# Side-chain replacements in a nanobody against alanine acetyltransferase

The target was alanine acetyltransferase from Gluconobacter wancherniae.

Target sequence (possibly a single domain): MTLHDIRVSRLGSGCEALLAAMHAEAFEAGEVWDEASFGSLLSIRGTEAIVAMVEGQPAGFLLLRTIADESEILTLAVRPNVRRLGIGACLVRESMKDYSVFLEVSVLNKGALRLYKRCGFSEVGCRSSYYADGSDALVLLFKP

Starting nanobody, numbered sequentially along the chain: EVQLVESGGGLVQAGGSLRLSCVASGITLSVLGNAWYRQPPGNERDWVATIRGRSTSYADSVKGRFTVSRDNAKNTLYLQMNSLEPEDTATYYCWDRLYKIWGQGTLVTVSS

This is the structural model for those sequences.
């Protein structure tokens, strides 16, 4: 895997169509969020998108909400055709620069779990039957 | 102020139906996830149903009988409860993942 020319930007309102398009590529239909949903989320205080670009093309994003000294990763999407280029790790590490970071992820999502653990997250809790497939959500935390 | 307010509870005979509502104010319900929980008299609060995006999941004890939904225009979460049984007697609470807040609850009593 090669990390090459990944550029990240923090964006607010105005990128909803882009986020919805990337989310639709990365998630199954029942879990896809539409443009209006991203509009609602980005209008909430403290919410921003971290967008990764590779060779001028959008490659993925991370939606982050920060209140006071604590951030939460709300979703992470990497376009399927550019996975394994370190884009996920780049986005996650960008979110970890300032504050403690929380997230929730399915116990069945082994790839995401491995990614977050490599970035320094630890398991601190669990939420029963949170996802549509019946799987539990693990609560992960990074403290800087 | 931010709050969730449940309504629609009451007394119903076994086999009956009720529709619970949870109206959010001060926040906007989002695709991140909302859930219904219930607390039977003298017991702990149990998970009932979750909606995240358009995906839904249910506890085994209510699957096929209960349906969770969200109306974004009304900023309201619903729980449709059919084929009610006395074991469904509980105070029902809604929960919002983003703000991590609970409603005050609405009592459902199912008589035989």
């Amino acid at each position: 895997m090669t990390l090459h020319d990944i550029r990240v930007s923090r964006l607010g309102s105005g990128c909803e169509a882009l986020l919805a398009a990337m989310h639709a590529e990365a998630f199954e239909a029942g879990e896809v969020w539409d443009e209006a949903s991203f509009g609602s989320l980005l209008s909430i205080r403290g919410t921003e998108a971290i967008v990764a670009m590779v060779e001028g093309q959008p490659a993925g994003f991370l939606l982050l909400r920060t209140i006071a000294d604590e951030s939460e990763i709300l979703t992470l999407a990497v376009r399927p055709n550019v996975r394994r280029l370190g884009i996920g790790a780049c986005l996650v590490r960008e979110s970890m620069k300032d504050y403690s970071v929380f997230l929730e992820v399915s116990v069945l999502n082994k790839g995401a779990l491995r990614l977050y653990k490599r970035c320094g997250f630890s398991e601190v809790g669990c939420r029963s039957s949170y996802y549509a497939d019946g799987s539990d959500a693990l609560v992960l935390l990074f403290k800087p | 102020e931010v709050q969730l307010v449940e309504s629609g509870g009451g007394l119903v005979q076994a086999g009956g139906s009720l529709r619970l509502s949870c109206v959010a104010s001060g926040i906007t319900l989002s695709v991140l996830g909302n859930a219904w929980y219930r607390q039977p008299p003298g017991n702990e609060r149990d998970w009932v149903a979750t909606i995240r995006g358009r995906s839904t999941s249910y506890a085994d004890s209510v699957k096929g009988r209960f349906t969770v939904s969200r109306d974004n225009a009304k900023n309201t979460l619903y729980l449709q409860m059919n084929s009610l049984e006395p074991e469904d007697t509980a105070t029902y609470y809604c929960w919002d993942r983003l703000y991590k807040i609970w409603g005050q609850g609405t009592l459902v009593t199912v008589s035989s």

All structures and binding effects described here were predicted by computation, and none was measured in an experiment.

## L32P

The first round replaced L32, in the binder's CDR1, with proline. The leucine had rested against a hydrophobic group of target residues: W33, L41 and L74.

The replacement was predicted to destabilize the complex, so the starting design remained the template, the best design so far and the basis for the next round. The variant could not be placed reliably on the target. Proline is shorter than leucine and restricts the backbone, so it may have underfilled the site or distorted the loop.

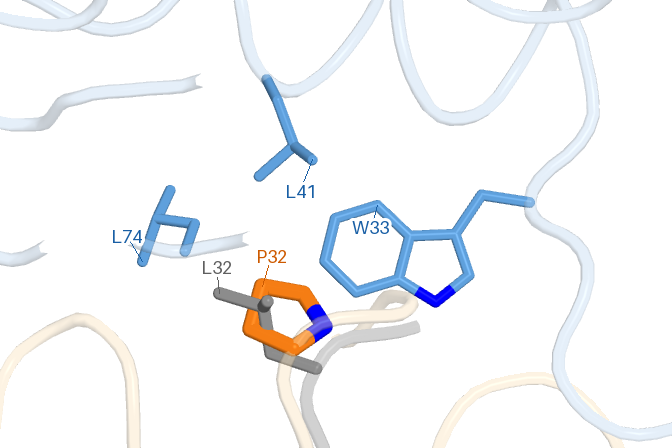
Binder replacement L32P, with the old side chain in gray, the new one in orange and target W33, L41 and L74 in blue. Throughout, dashed lines are the polar contacts of just the one model drawn; the text follows the consensus of the predictions, so the two can differ.

## L98M/Y99Q

Two neighbors in the binder's CDR3 changed together. L98 had leaned on target I44, while Y99 had only grazed target I44 and R65.

The modelled interaction got weaker, and the pair was dropped. No dependable binding geometry emerged. A more flexible side chain at 98 or the missing ring at 99 could have been responsible, but this round did not separate them.

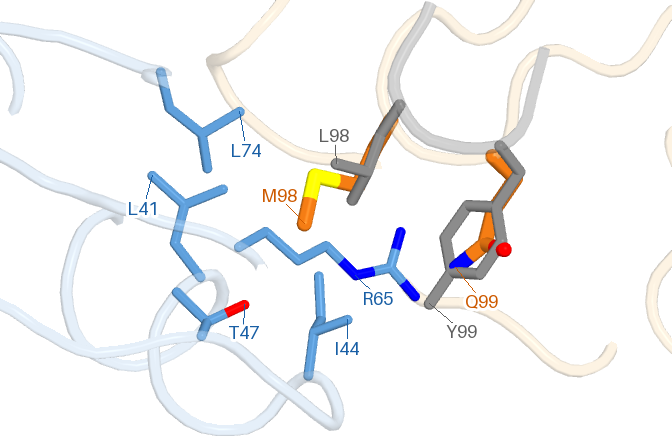
Binder replacements L98M/Y99Q with target L41, I44, T47, R65 and L74.

## L32I

Binder L32, still in contact with target W33, L41 and L74, was exchanged for its isomer isoleucine.

This variant was predicted to bind more tightly and became the template. I32 touched the same target residues, so the contacts alone did not explain the gain. Isoleucine keeps the hydrophobic bulk of leucine but branches nearer the backbone, which may have fitted the patch better without the constraints of proline.

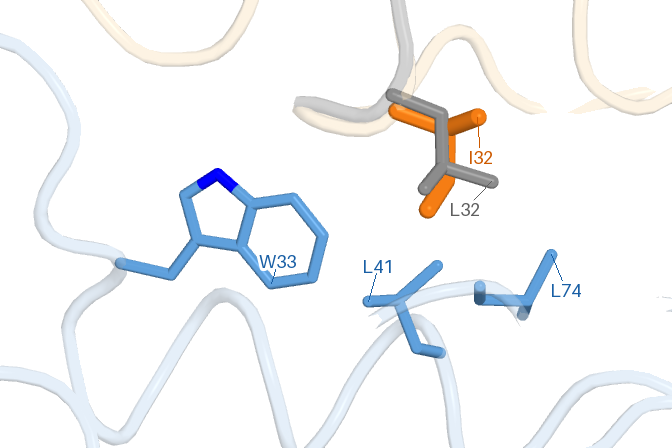
Binder replacement L32I beside target W33, L41 and L74.

## S55V/Y99F

This round removed a hydroxyl group from each of two binder loops. S55 in CDR2 had shared a backbone-to-backbone hydrogen bond with target G30, and Y99 in CDR3 had made marginal contact with target I44 and R65.

Together the replacements were predicted to stabilize the complex, and both joined I32 in the template. V55 lay against target G30 and E31, F99 settled onto target I44 and R65, and binder L98 also reached R65. In exchange, binder positions 54 and 55 lost their backbone hydrogen bonds to target G30, and binder T50 lost contact with target Y130. Closer nonpolar packing probably outweighed these losses, although neither replacement could be credited alone.

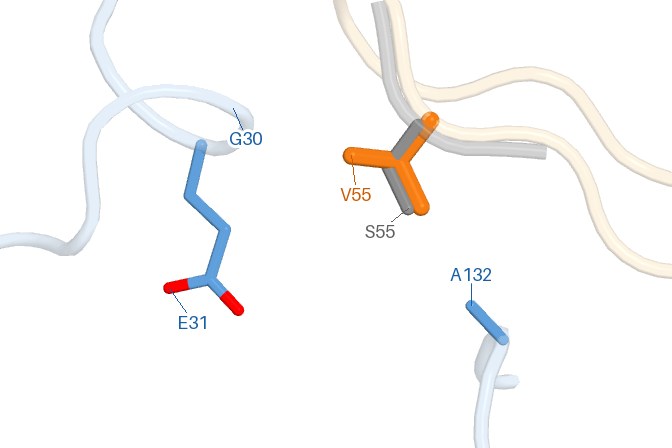
Binder replacement S55V with target G30, E31 and A132.

## K100L

Leucine took the place of K100 in the binder's CDR3. The lysine had formed a salt bridge with target E72 and lain alongside target F102.

The change was predicted to be very harmful, and the template kept its lysine. The model found no convincing placement for the variant. Leucine might suit the ring of F102, but it offers nothing to the carboxylate of E72, which was probably left short of a polar partner.

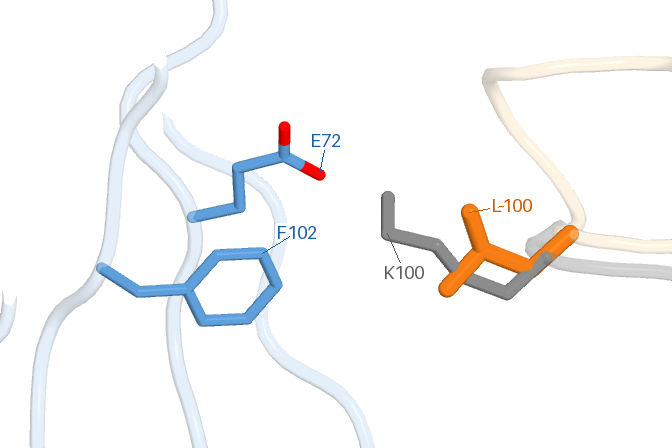
Binder replacement K100L near target E72 and F102.

## L98V

Binder L98, which in this template touched target R65 and L74, was shortened to valine.

The variant was predicted to bind far more weakly and was discarded. Its position on the target was too uncertain for contacts to be read. Valine may have been too short to reach the target's strands from CDR3. The earlier methionine variant was compatible with a preference for leucine's shape, though it had carried a second replacement.

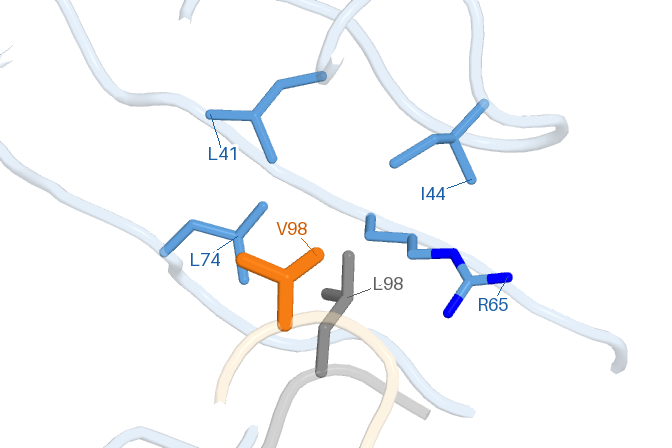
Binder replacement L98V with target L41, I44, R65 and L74.

## S57D/F99L

In the binder's CDR2, S57 became aspartate, and in CDR3, F99 became leucine. The serine had touched target A132, and the phenylalanine had covered target I44 and R65.

The modelled interaction got much weaker, so neither replacement was kept. D57 contacted target Y131 and A132 and formed a hydrogen bond to the A132 backbone, and binder L98 regained target I44. L99, however, only brushed target R65. Losing the ring's packing or partly burying a new charge may have cost more than the added contacts returned.

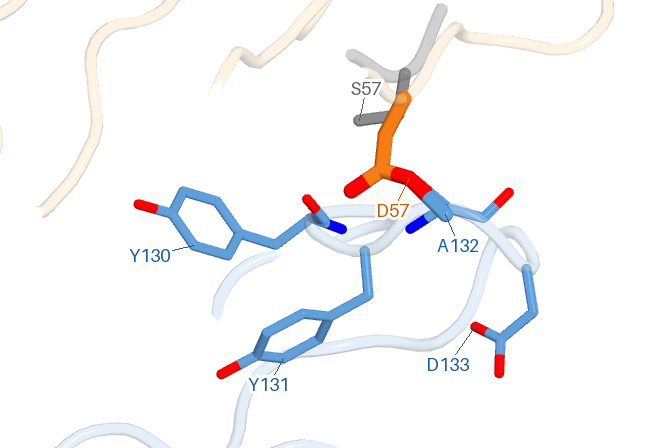
Binder replacement S57D beside target Y130, Y131, A132 and D133.

## V55S/R97Y

Binder V55 returned to serine while R97 in CDR3 became tyrosine. V55 had sat against target G30 and E31. R97 had formed salt bridges with target E72 and E104 and rested on target Y130.

The pair was predicted to destabilize the complex severely, and the template stayed as it was. No trustworthy arrangement of the two chains was obtained. Removing a positive charge from between two glutamates was a plausible cause, but the reversal at 55 could also have contributed.

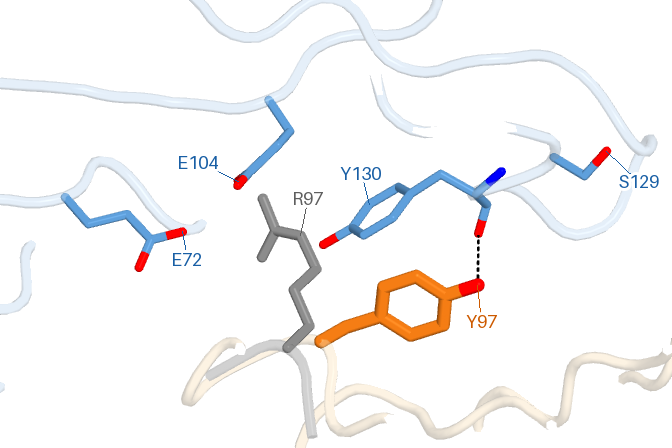
Binder replacement R97Y with target E72, E104, S129 and Y130.

## F99K

Lysine was substituted for binder F99, whose ring had lain across target I44 and R65.

Predicted binding was much weaker, and F99 stayed. The variant had no well-defined position on the target. Lysine lacks a flat hydrophobic face and would bring a positive charge close to R65. Along with the paired rounds that had put glutamine or leucine here, this suggested a preference for an aromatic ring.

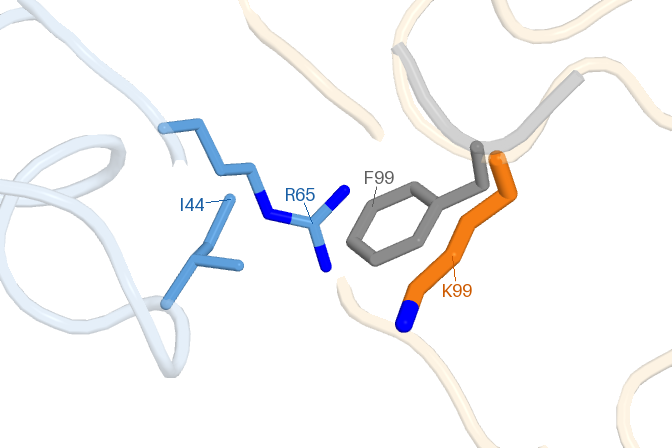
Binder replacement F99K next to target I44 and R65.

## V31I

V31 in the binder's CDR1 grew by one carbon to isoleucine. In the template, the valine had nestled against target W33, S37 and L41.

Despite its modest size, the replacement was predicted to be very harmful and was not carried forward. I31 kept target W33 and S37 but lost L41, and the neighboring binder residue I32 lost target L74. The extra bulk may have propped CDR1 away from the hydrophobic patch.

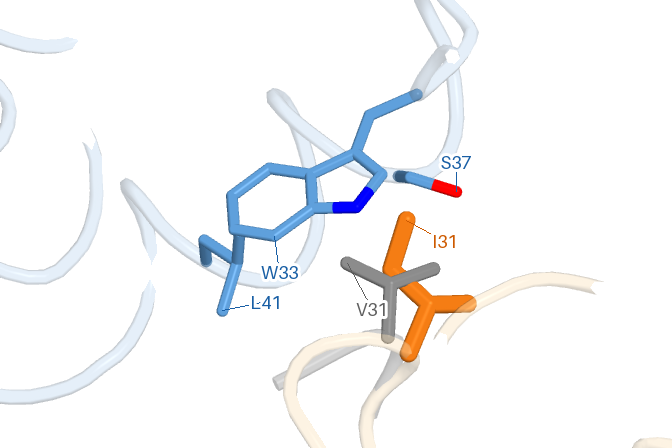
Binder replacement V31I with target W33, S37 and L41.

## K100Y

This round put tyrosine at binder position 100, where lysine had paired with target E72 and touched target F102.

The modelled interaction weakened, and lysine was retained. Y100 formed hydrogen bonds with target E72 and E104 and kept the contact with F102. These neutral bonds probably made up for only part of the salt bridge, which would also account for the larger loss with wholly nonpolar leucine.

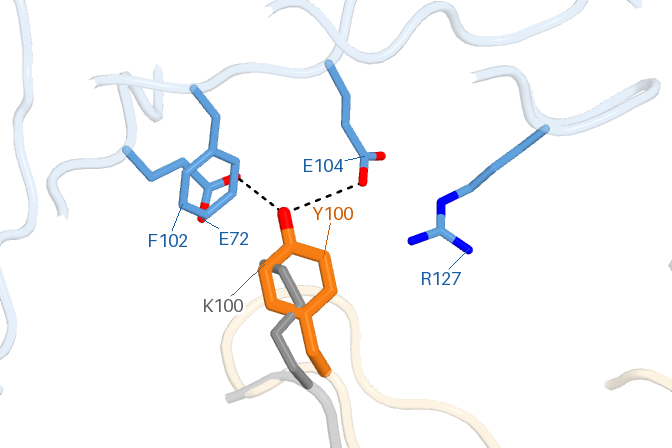
Binder replacement K100Y among target E72, F102, E104 and R127.

## V31S/I32T

Two adjacent residues in the binder's CDR1 were given small hydroxyl-bearing side chains. V31 had contacted target W33, S37 and L41, and I32 had contacted target W33, L41 and L74.

The combination was predicted to destabilize the complex greatly and was set aside. The model did not settle on a reliable binding mode. Smaller, more polar residues would be expected to cover this greasy surface poorly, though the share due to each was unknown.

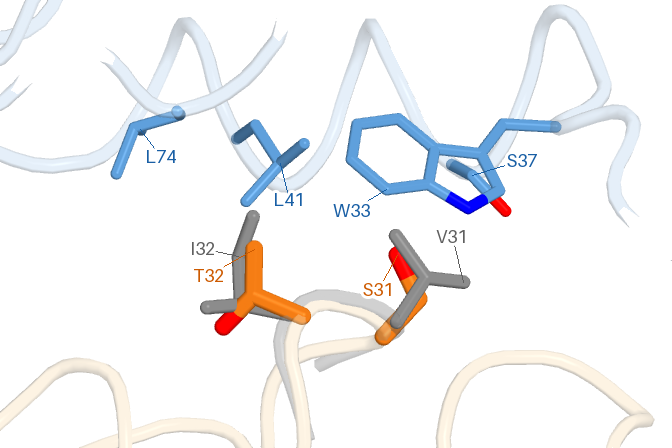
Binder replacements V31S/I32T, overlaid on the template's pose, with target W33, S37, L41 and L74.

## R52K

R52 in the binder's CDR2, which had rested against target Y131, was replaced with lysine, keeping the positive charge.

The swap was predicted to be harmless but brought no clear gain, so the template kept arginine. K52 made only glancing contact with Y131. Close packing at this spot apparently mattered little, while the need for the charge went untested.

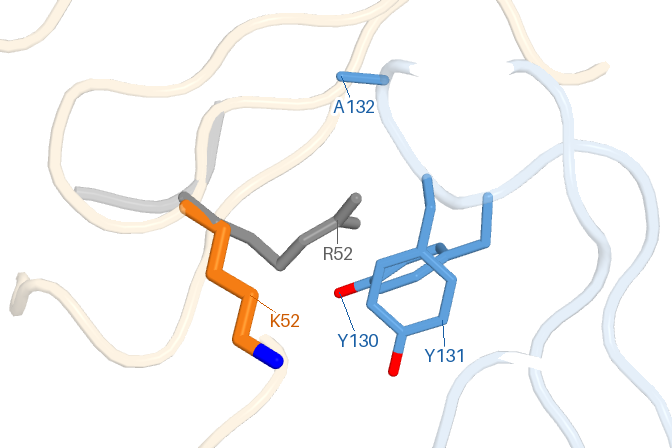
Binder replacement R52K near target Y130, Y131 and A132.

## G53A

A methyl group was added at position 53 of the binder's CDR2, where glycine had scarcely reached target W33.

The replacement was predicted to be helpful and entered the template. A53 met target E31, and binder R54 lay against target G30 and recovered its backbone hydrogen bond to that residue. Elsewhere, binder L98 lost contact with target R65. Alanine may have filled a small gap and steadied the loop in a shape suited to backbone pairing.

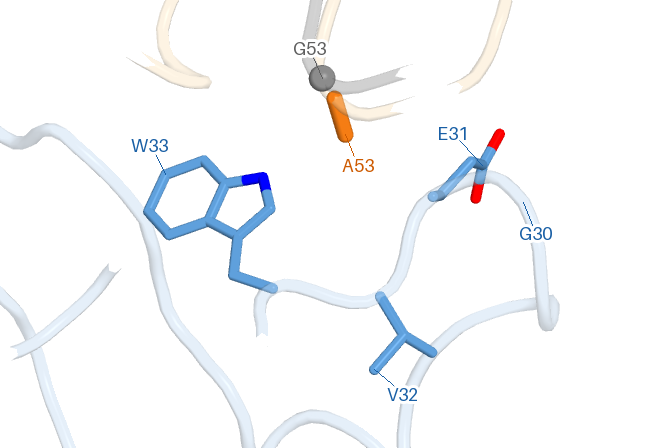
Binder replacement G53A with target G30, E31, V32 and W33.

## A53L

The binder's new A53, in contact with target E31, was enlarged to leucine.

This variant was predicted to bind far more weakly, and alanine remained. It could not be positioned on the target with any certainty. The space that accepted a methyl group was probably too tight for leucine, which may have pushed CDR2 off the target's backbone.

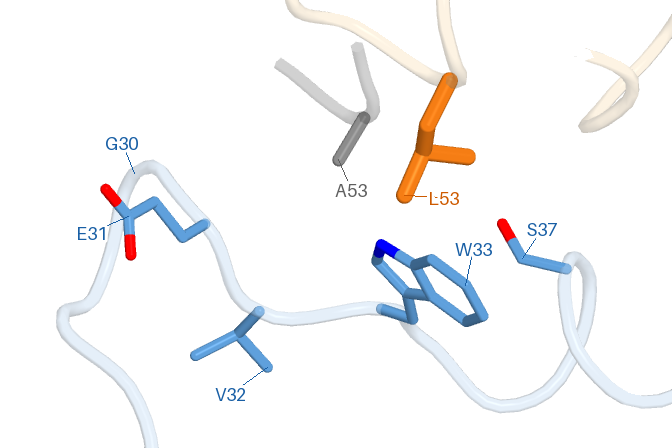
Binder replacement A53L with target G30, E31, V32, W33 and S37.

## The final design: L32I/G53A/S55V/Y99F

The best design overall was the template formed in the G53A round. It was predicted to bind much more tightly than the starting nanobody, although confidence in its modelled interface was only moderate.

Final sequence: EVQLVESGGGLVQAGGSLRLSCVASGITLSVIGNAWYRQPPGNERDWVATIRARVTSYADSVKGRFTVSRDNAKNTLYLQMNSLEPEDTATYYCWDRLFKIWGQGTLVTVSS

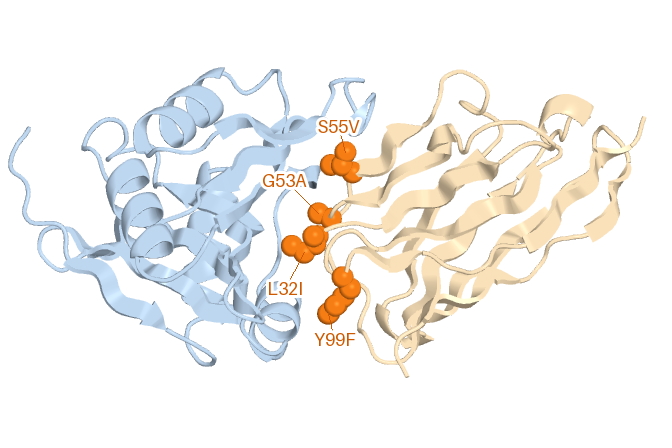
The whole final complex, with the target in pale blue, the binder in pale orange and the side chains of L32I/G53A/S55V/Y99F as orange spheres.

## What the predictions favored

Against the target surface formed by W33, S37, L41 and L74, the predictions favored closely fitted hydrophobic residues in CDR1: valine at binder position 31 and isoleucine at 32. Extra bulk at 31, proline at 32 and a polar pair at both were all unfavorable.

Beside target G30 and E31, they favored alanine at binder position 53 over both glycine and leucine, with the backbone of binder R54 hydrogen-bonded to G30. Valine at 55 appeared suitable, but was only ever changed alongside another position. Binder position 52 accepted either arginine or lysine.

In CDR3, the predictions favored positive charge facing the target's glutamates, with binder K100 paired to E72 and, on less direct evidence, binder R97 paired to E104. They also favored leucine at 98, near target L74, and an aromatic ring at 99, on target I44. The changes to avoid were removing those charges, shortening 98 and giving up the ring at 99. Binder W47, S57 and W95 completed the interface against target S129, A132 and R127, respectively, but none was varied alone.

Overall, the predicted gains came from small adjustments in nonpolar shape, while variants that added side-chain hydrogen bonds at the expense of a salt bridge or an aromatic contact fared worse.